# Fitting a nanobody to a strand and a helix on an HSP70 12A-like protein

An exposed strand needs partners for its backbone hydrogen bonds, hydrophobic side chains need cover, and charges are costly to bury. A binder faces all three problems at this site on the heat shock 70 kDa protein 12A-like protein from Percomorphaceae, shown here as what may be a single domain. All structures and outcomes come from computation, so read every effect on binding as a prediction, not a measurement.

Target: MGDSYIIAIDFGTAYSGYAFSMTPKEKQIEPFLKRWGKELGLDTPKTPTCILFNEEEEFLKFGYEAKTTYTNMRGEAAREHYFFEAFKMALYGTTLNRDVMIKAANGKSMKALKIFTEALRYLKEDALETISAKTGRKFIASDFTWVLTVPAIWDPSAKQFMREAATQAVL

Starting nanobody: EVQLVESGGGLVQAGGSLRLSCAASGSISGAKEIGWYRQAPGKQRVVVASILLKRIYIYSNSVKGRFTISRDNAKNTVYLQMNSLKPEDTAVYYCWLELTPTLDYWGQGTQVTVSS

Here is the predicted structure of the unmutated complex.
């Protein structure tokens, strides 16, 4: 296993996605960009940065699926679930630490660190599953070099916050 | 306990390249994270690039594709290759190393100035 096995995650404010490349077969294996939204008749290079949790704060869905599932909820179900979209915007101008809270659509709050951790975990697991499906081989996170991109305005505390999230997601 | 010394800064024309080095006084092989931050005049110190757990490479949006971070554990050195430099890259660049969540080290900084 060489260091030519690379997954790049774009965890964006409004949209997120990933791409991967695998060498030494670099010339034989083109970089792959995951496409999203086919269940909705779409074919986009990124999915909305949206995440849905149940009332026990357990991860349910990310991206298009989170958005469609939440918008189809009614009454008590909608009030019991935690839905977040564009949630990185809530952190601009805020000193980040493990106790920062973000308010969900239902008005209740969850720790930002958990939200970011579960978002990264989802992208990691989706990437590993997609690569396994395409190659017929089993992979774990440590088989890859990971490349993450962060906003240019993040200070050391914001960067440290993202590092903690990536660590907890077991990247 | 660990000292970090940056070198390689200077004055360069836009479009040019520089390679920064950060020599550590002790082993960096046990560091949880090591990397580079920068601070432009009148602005806050912000992330440029870092290596987490030797396998997770983190880049600021503003430098992705132009800058490359690398490390040499045998030499206890981390590098930042800066290509396609822009005036907006003008800043003091700081090396940073984290051994534990509550114990980190900063270098003194090296000035990079990119002229039009």
């Amino acid at each position: 296993m060489g260091d030519s096995y690379i997954i790049a995650i774009d965890f964006g404010t409004a949209y997120s996605g990933y791409a991967f490349s695998m060498t030494p077969k670099e010339k034989q294996i083109e970089p792959f960009l995951k496409r999203w939204g086919k269940e909705l008749g779409l074919d986009t290079p990124k999915t909305p940065t949206c995440i849905l949790f149940n009332e026990e704060e357990e991860f349910l869905k990310f991206g298009y699926e989170a958005k469609t599932t939440y918008t189809n909820m009614r009454g008590e179900a909608a009030r019991e679930h935690y839905f977040f979209e564009a949630f990185k915007m809530a952190l601009y101008g805020t000193t980040l630490n493990r106790d920062v809270m973000i308010k969900a659509a239902n008005g209740k709050s969850m720790k930002a660190l958990k939200i970011f951790t579960e978002a990264l975990r989802y992208l990691k697991e989706d990437a590993l599953e997609t690569i396994s499906a395409k190659t017929g081989r089993k992979f774990i996170a440590s088989d890859f070099t990971w490349v993450l991109t962060v906003p240019a305005i993040w200070d050391p505390s914001a960067k440290q916050f993202m590092r903690e999230a990536a660590t907890q997601a077991v990247l | 306990e660990v000292q970090l010394v940056e070198s390689g800064g200077g004055l360069v024309q836009a479009g040019g390249s520089l390679r920064l080095s950060c020599a550590a006084s002790g082993s960096i092989s046990g560091a949880k994270e090591i990397g580079w931050y920068r601070q432009a005049p009148g602005k806050q110190r912000v992330v440029v690039a870092s290596i987490l757990l030797k396998r997770i490479y983190i880049y600021s949006n503003s430098v992705k594709g132009r800058f490359t971070i690398s490390r040499d554990n045998a030499k206890n050195t981390v590098y930042l290759q800066m290509n396609s430099l822009k005036p907006e890259d003008t800043a003091v660049y700081y090396c940073w190393l984290e051994l534990t969540p509550t114990l980190d080290y900063w270098g003194q900084g090296t000035q990079v100035t990119v002229s039009s």

Numbering is sequential along each chain, with no antibody scheme. The nanobody's CDR2 runs beside the target strand T145–V150, its framework meets the I153–W154 loop, and its CDR1 and CDR3 face a helix carrying K159 and R163. Every target residue discussed is numbered above 140, and every binder residue below 110.

Each candidate is built on the best design so far, the baseline, and compared with it.

## S50N

The binder's S50, in CDR2, hydrogen-bonds to the target's K159. Computed against the baseline, S50N is negative for binding.

N50 makes no lasting contact, and the binder's E33 loses its salt bridge to K159, although R55 picks up S142. The larger amide may disturb the arrangement around the lysine. The baseline stays.

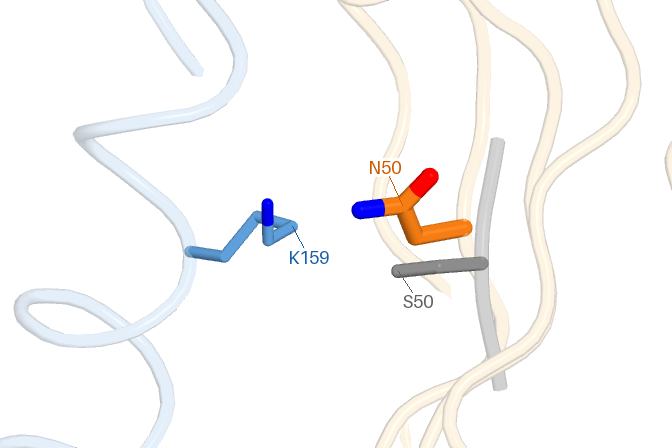
S50N beside K159, with the old side chain in gray, the new one in orange and the target in blue. Dashes in these pictures mark polar contacts in a single prediction; some don't hold up in repeat predictions, and the text doesn't count them.

## S50G, Y57G and I58G

Along with S50, this candidate strips two more CDR2 side chains. Y57 lies against T145 and V147, and I58 against L148, V150 and K159. For the triple edit, predicted binding is far lower.

No reliable complex emerges. Glycine removes contact surface and loosens the backbone, either of which could undermine the strand pairing. The edits are dropped.

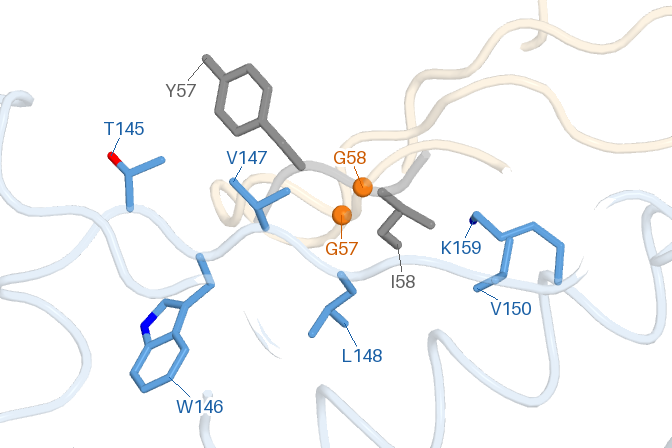
Y57G and I58G laid onto the earlier design's pose, near T145–L148, V150 and K159.

## D104E

D104, in CDR3, has no persistent contact with the target. Predicted binding with D104E holds about level.

E104 makes no contact either, so the extra methylene apparently has little to act on. Aspartate stays.

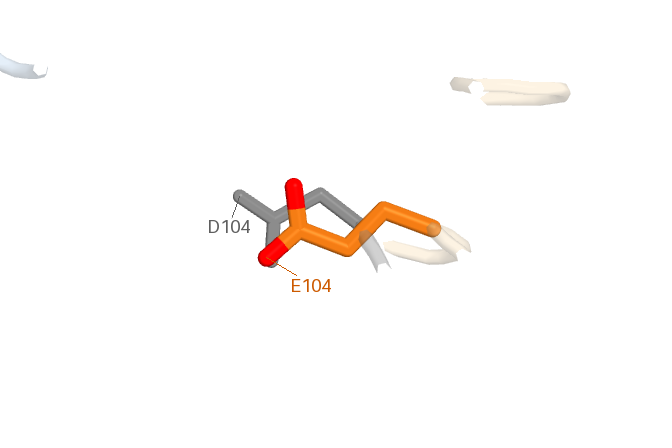
D104E, with no target residue close enough to draw.

## Y57S

Y57 covers T145 and V147 with its ring while its backbone hydrogen-bonds to W146 and L148. The prediction for Y57S: far worse.

The complex can no longer be modelled with confidence. Serine has the same backbone groups, so the side chain evidently matters, perhaps by shielding the pairing and favoring an extended strand. Tyrosine stays.

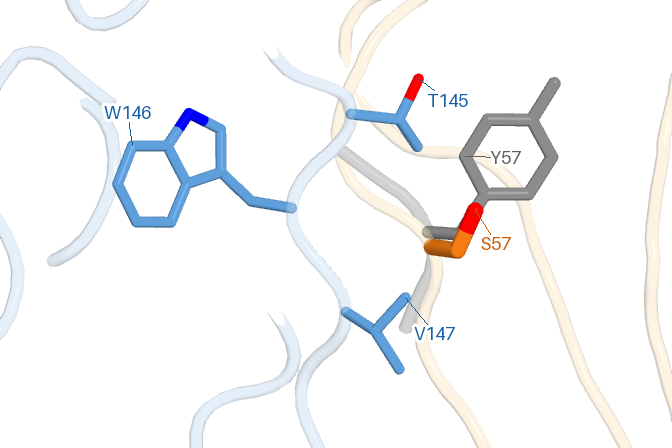
Y57S beside T145, W146 and V147.

## I56V and Y59I

In CDR2, I56 touches W146, L148 and L171. Y59 rests on V147 and pairs its backbone with L148 and V150. Computed against the baseline, the two edits are negative for binding.

V56 keeps the same partners. I59 keeps the backbone bonds but trades V147 for T149, and the binder's W96 gains contact with K159. Losing the ring over V147 could be the cost, though the edits are not separated. Neither is kept.

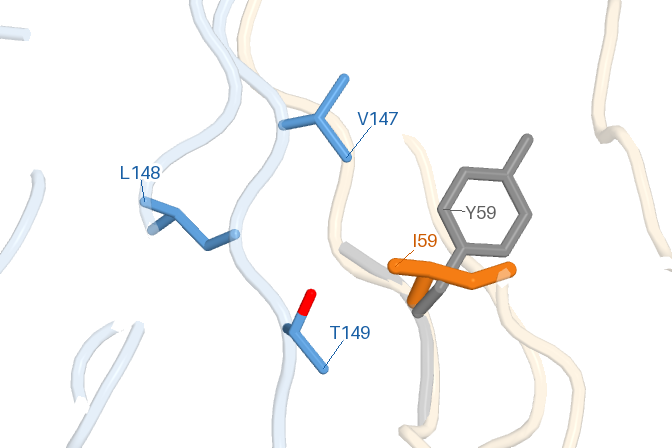
Y59I beside V147, L148 and T149.

## K32E, I56V and W96D

K32 in CDR1 only grazes R163, and W96 in CDR3 only grazes K159. I56 sits against W146, L148 and L171. For this combination, predicted binding is higher.

E32 forms a salt bridge with R163, and D96 forms one with K159. V56 loses W146 and E33 gives up its bridge to R163, while L52 and L53 gain contacts on the helix. Matching acids to the helix's positive charges is the likely benefit, but no edit can take the credit alone. All three enter the baseline.

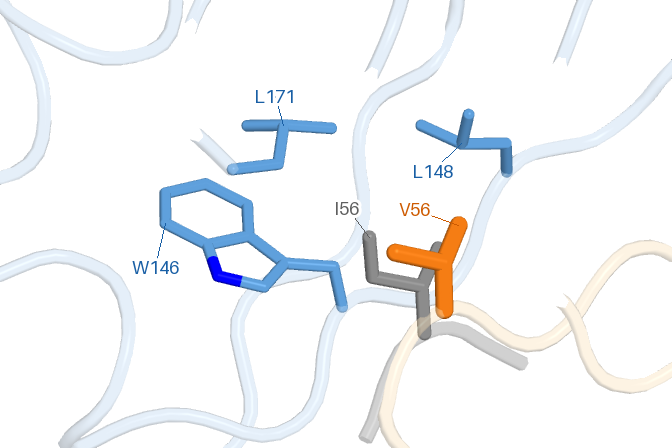
I56V beside W146, L148 and L171.

## I58M and Y59F

I58 now contacts L148 and V150, while Y59 still lies over V147. Predicted binding with I58M and Y59F improves.

M58 leaves L148, keeps V150 and reaches A158, K159 and M162. F59 preserves the tyrosine's contacts, suggesting that the hydroxyl is dispensable. Flexible methionine may fill the space between strand and helix better than branched isoleucine, though it is not tested alone. Both edits carry forward.

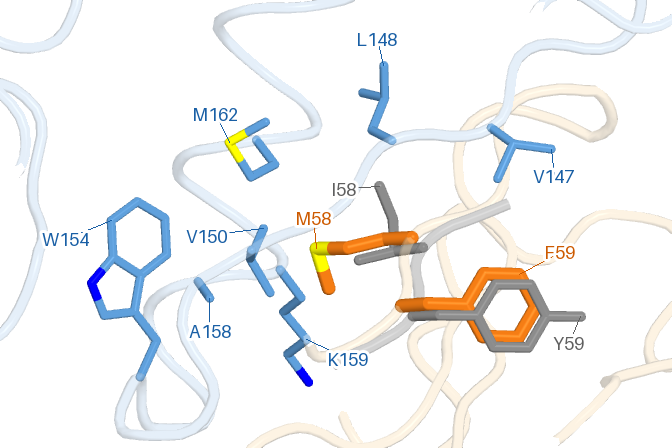
I58M and Y59F among V147, L148, V150, W154, A158, K159 and M162.

## L52Y, L53N and V56P

These CDR2 residues supply hydrophobic contact: L52 with K159, M162 and R163, L53 with R163 and A166, and V56 with L148. The predicted verdict on L52Y, L53N and V56P: much worse.

The model finds no convincing placement. A bulky ring, a polar amide and a proline next to the paired strand could each be responsible. The baseline stands.

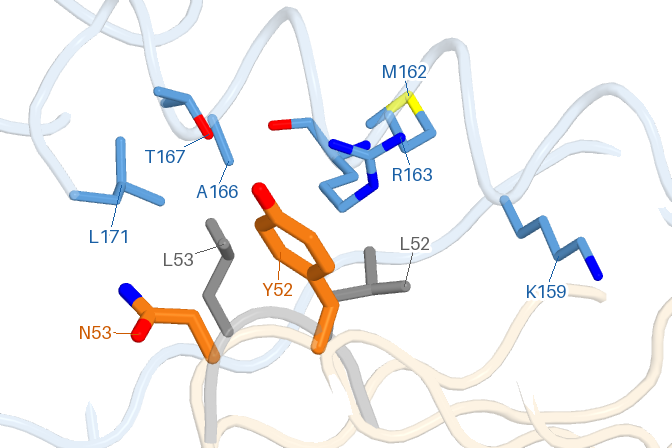
L52Y and L53N laid onto the earlier design's pose, near K159, M162, R163 and A166.

## E33Q, M58S and F59I

The binder's E33 bridges to K159, M58 spans V150 and the helix, and F59 covers V147. Computed against the baseline, these edits are strongly negative for binding.

No dependable structure of the complex results. The candidate gives up a charge and considerable hydrophobic surface at once, so the blame cannot be divided. It is set aside.

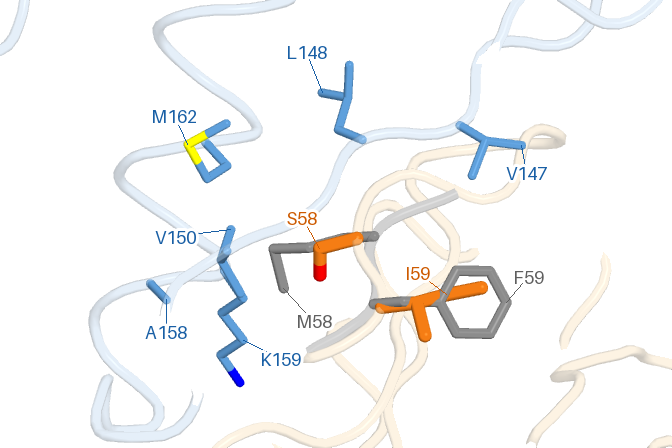
M58S and F59I laid onto the earlier design's pose, near V147, V150, A158, K159 and M162.

## K54P

K54, in CDR2, makes no sustained contact with the target. For K54P, predicted binding is higher.

P54 makes none either. Elsewhere, the binder's E98 gains a hydrogen bond to Q160 and Y57 loses V147, so the contacts offer no clear explanation. Proline may steady the loop, or removing a positive charge may help near a basic helix. K54P joins the baseline.

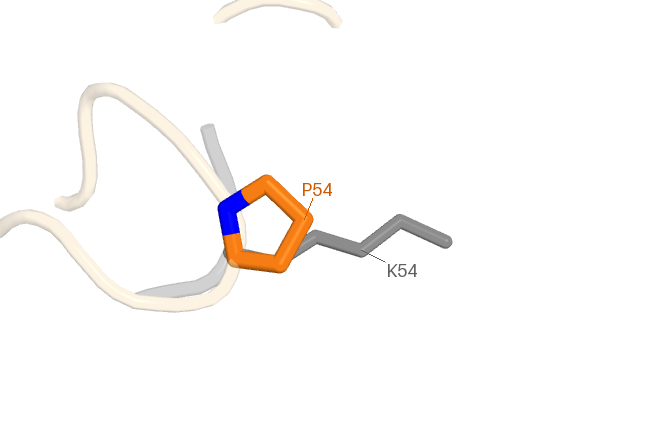
K54P, with no target residue near enough to show.

## L53F, Y57H and F59I

L53 leans on R163, Y57 on T145 and F59 on V147. Predicted binding with L53F, Y57H and F59I worsens sharply.

F53 loses the target. H57 and I59 preserve the backbone pairing and still touch the strand, but the binder's R45, V47 and V56 lose P156, V150 and W146, respectively. Intact pairing is apparently not enough when the surrounding fit loosens. None of the edits is kept.

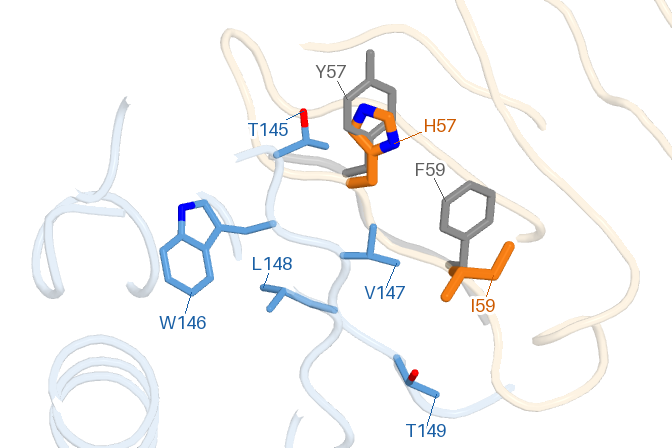
Y57H and F59I along the target strand from T145 to T149.

## R55H, V56Y and D96E

R55 pairs its backbone with W146, V56 touches W146 and L148, and D96 bridges to K159. The prediction for this trio: far worse.

The binding geometry becomes uncertain. Tyrosine may crowd the space at 56, and glutamate may place its charge less well at 96, but neither idea is tested separately. The baseline is unchanged.

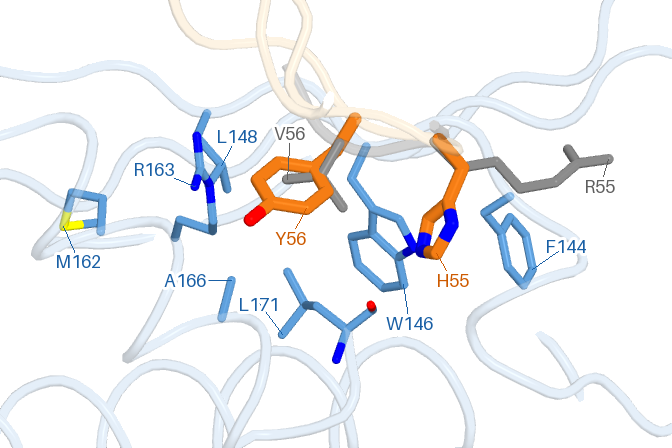
V56Y and R55H near F144, W146, L148, M162 and L171.

## D96P

D96 lies against the target's K159 and forms a salt bridge with it. Computed against the baseline, D96P is strongly negative for binding.

P96 has no stable contact. V47 shifts from V150 and W154 to P156, and E98 no longer rests on Q160. The lost charge probably matters, although proline could also distort the base of CDR3. Aspartate stays.

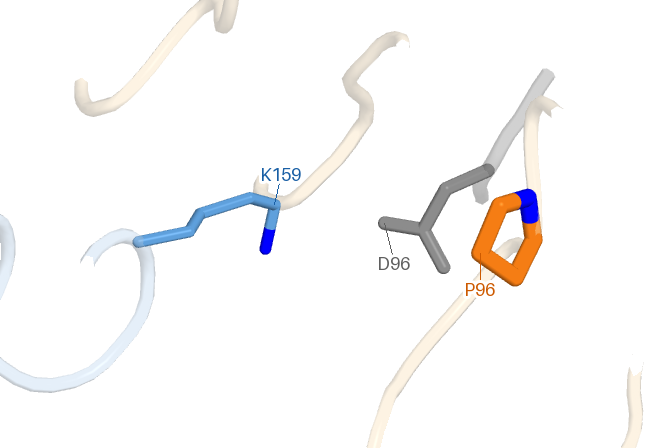
D96P beside K159.

## L52Y and D96W

L52 touches K159, M162 and R163, with a backbone hydrogen bond to R163, while D96 bridges to K159. For L52Y with D96W, which restores the original tryptophan, predicted binding is much lower.

Y52 retains only side-on contact with R163, and W96 hardly reaches K159. E33 regains its bridge to R163, but several framework contacts go. Poorer packing and the missing acid may both contribute. Both edits are dropped.

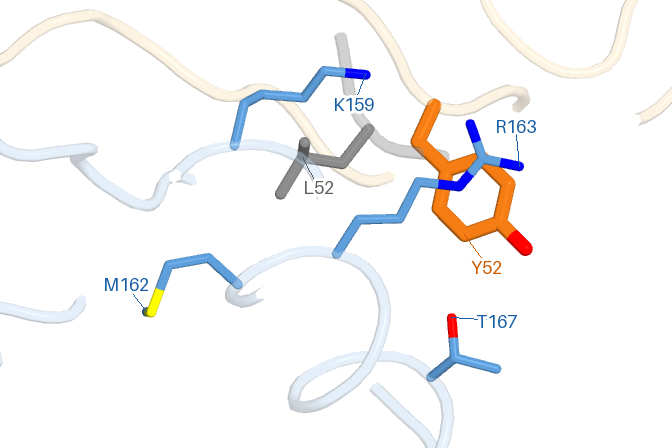
L52Y beside K159, M162, R163 and T167.

## L53I, R55E and D96N

L53 contacts R163, R55 pairs with W146, and D96 balances the charge of K159. Predicted binding with these three edits worsens greatly.

No trustworthy complex is obtained. Asparagine has aspartate's shape without its charge, which fits a need for the acid at 96, but the CDR2 edits could equally be the cause. The baseline remains.

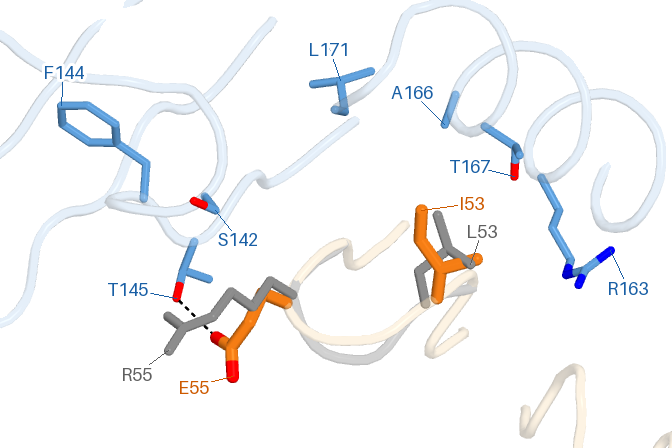
R55E and L53I near S142, F144, T145, R163, A166 and L171.

## E33R, Y57N and D104A

In this baseline, both E33 and D104 bridge to K159, and Y57 lies on T145. The predicted call on E33R, Y57N and D104A: far worse.

The nanobody cannot be placed confidently. The candidate removes acids, puts a positive charge near K159 and loses the ring at 57, all plausible liabilities. It is not kept.

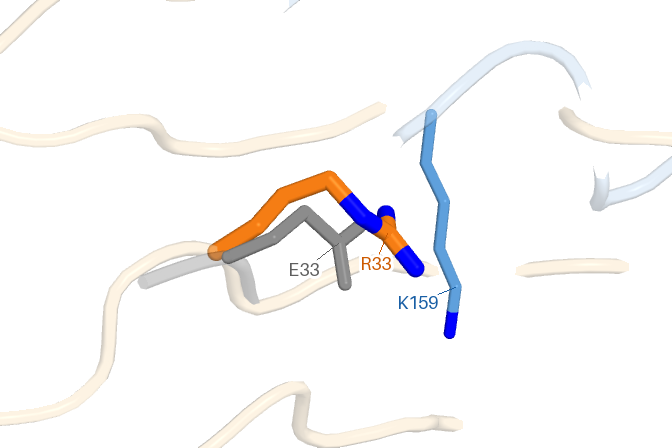
E33R laid onto the earlier design's pose, beside K159.

## D104E on the current baseline

This edit returns in a different setting, with D104 now bridging to K159. Computed against the baseline, D104E is essentially flat for binding.

E104 keeps the bridge, while E33 and E98 lose theirs to the same lysine. The acids may partly substitute for one another. Aspartate stays.

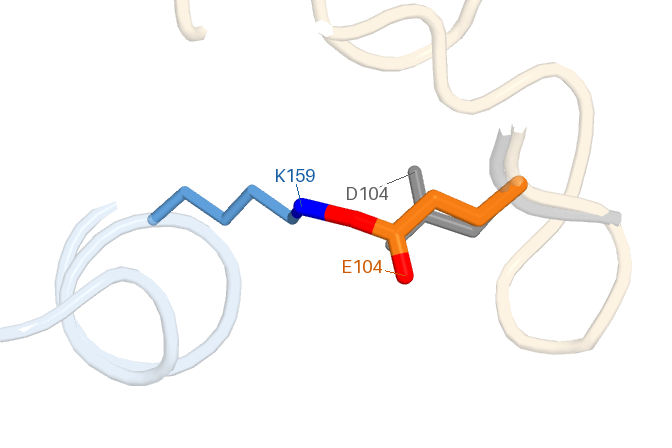
D104E beside K159.

## What this target wants

The best design overall carries K32E, K54P, I56V, I58M, Y59F and W96D. Its interface is modelled with confidence, and it is predicted to bind far better than the starting nanobody.

Final nanobody: EVQLVESGGGLVQAGGSLRLSCAASGSISGAEEIGWYRQAPGKQRVVVASILLPRVYMFSNSVKGRFTISRDNAKNTVYLQMNSLKPEDTAVYYCDLELTPTLDYWGQGTQVTVSS

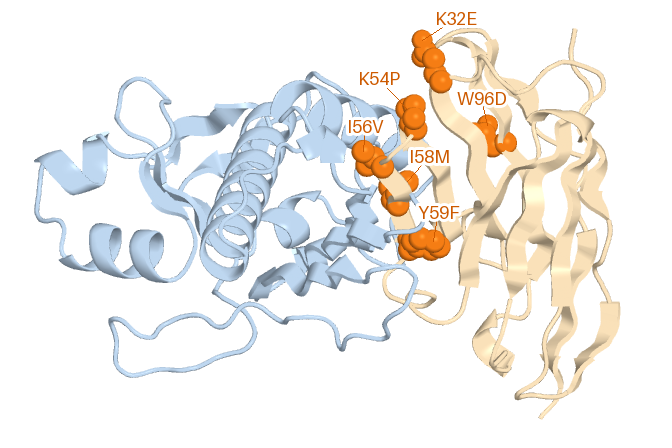
The final complex, with the target in pale blue, the binder in pale orange and side chains that differ from the start as orange spheres.

Along the target strand, the predictions favor backbone pairing through binder positions 55, 57 and 59, with tyrosine at 57 and phenylalanine at 59. They favor aliphatic side chains nearby: leucines at 52 and 53 against the helix, valine at 56 and methionine at 58. Proline suits 54, which does not touch the target. The framework's Y37, Q44–V47 and W106 supply contacts around I153–P156, but none was varied.

Against the helix, the predictions favor acids, with E32 facing R163 and E33, D96, E98 and D104 around K159. Aspartate and glutamate perform about equally at 104.

The clearest things to avoid, each predicted to hurt on its own, are serine at 57, proline at 96 and asparagine at 50. Evidence from combined edits also counts, less firmly, against bulky rings at 52, 53 and 56, isoleucine at 59, very small residues at 58 and removing the acid at 33.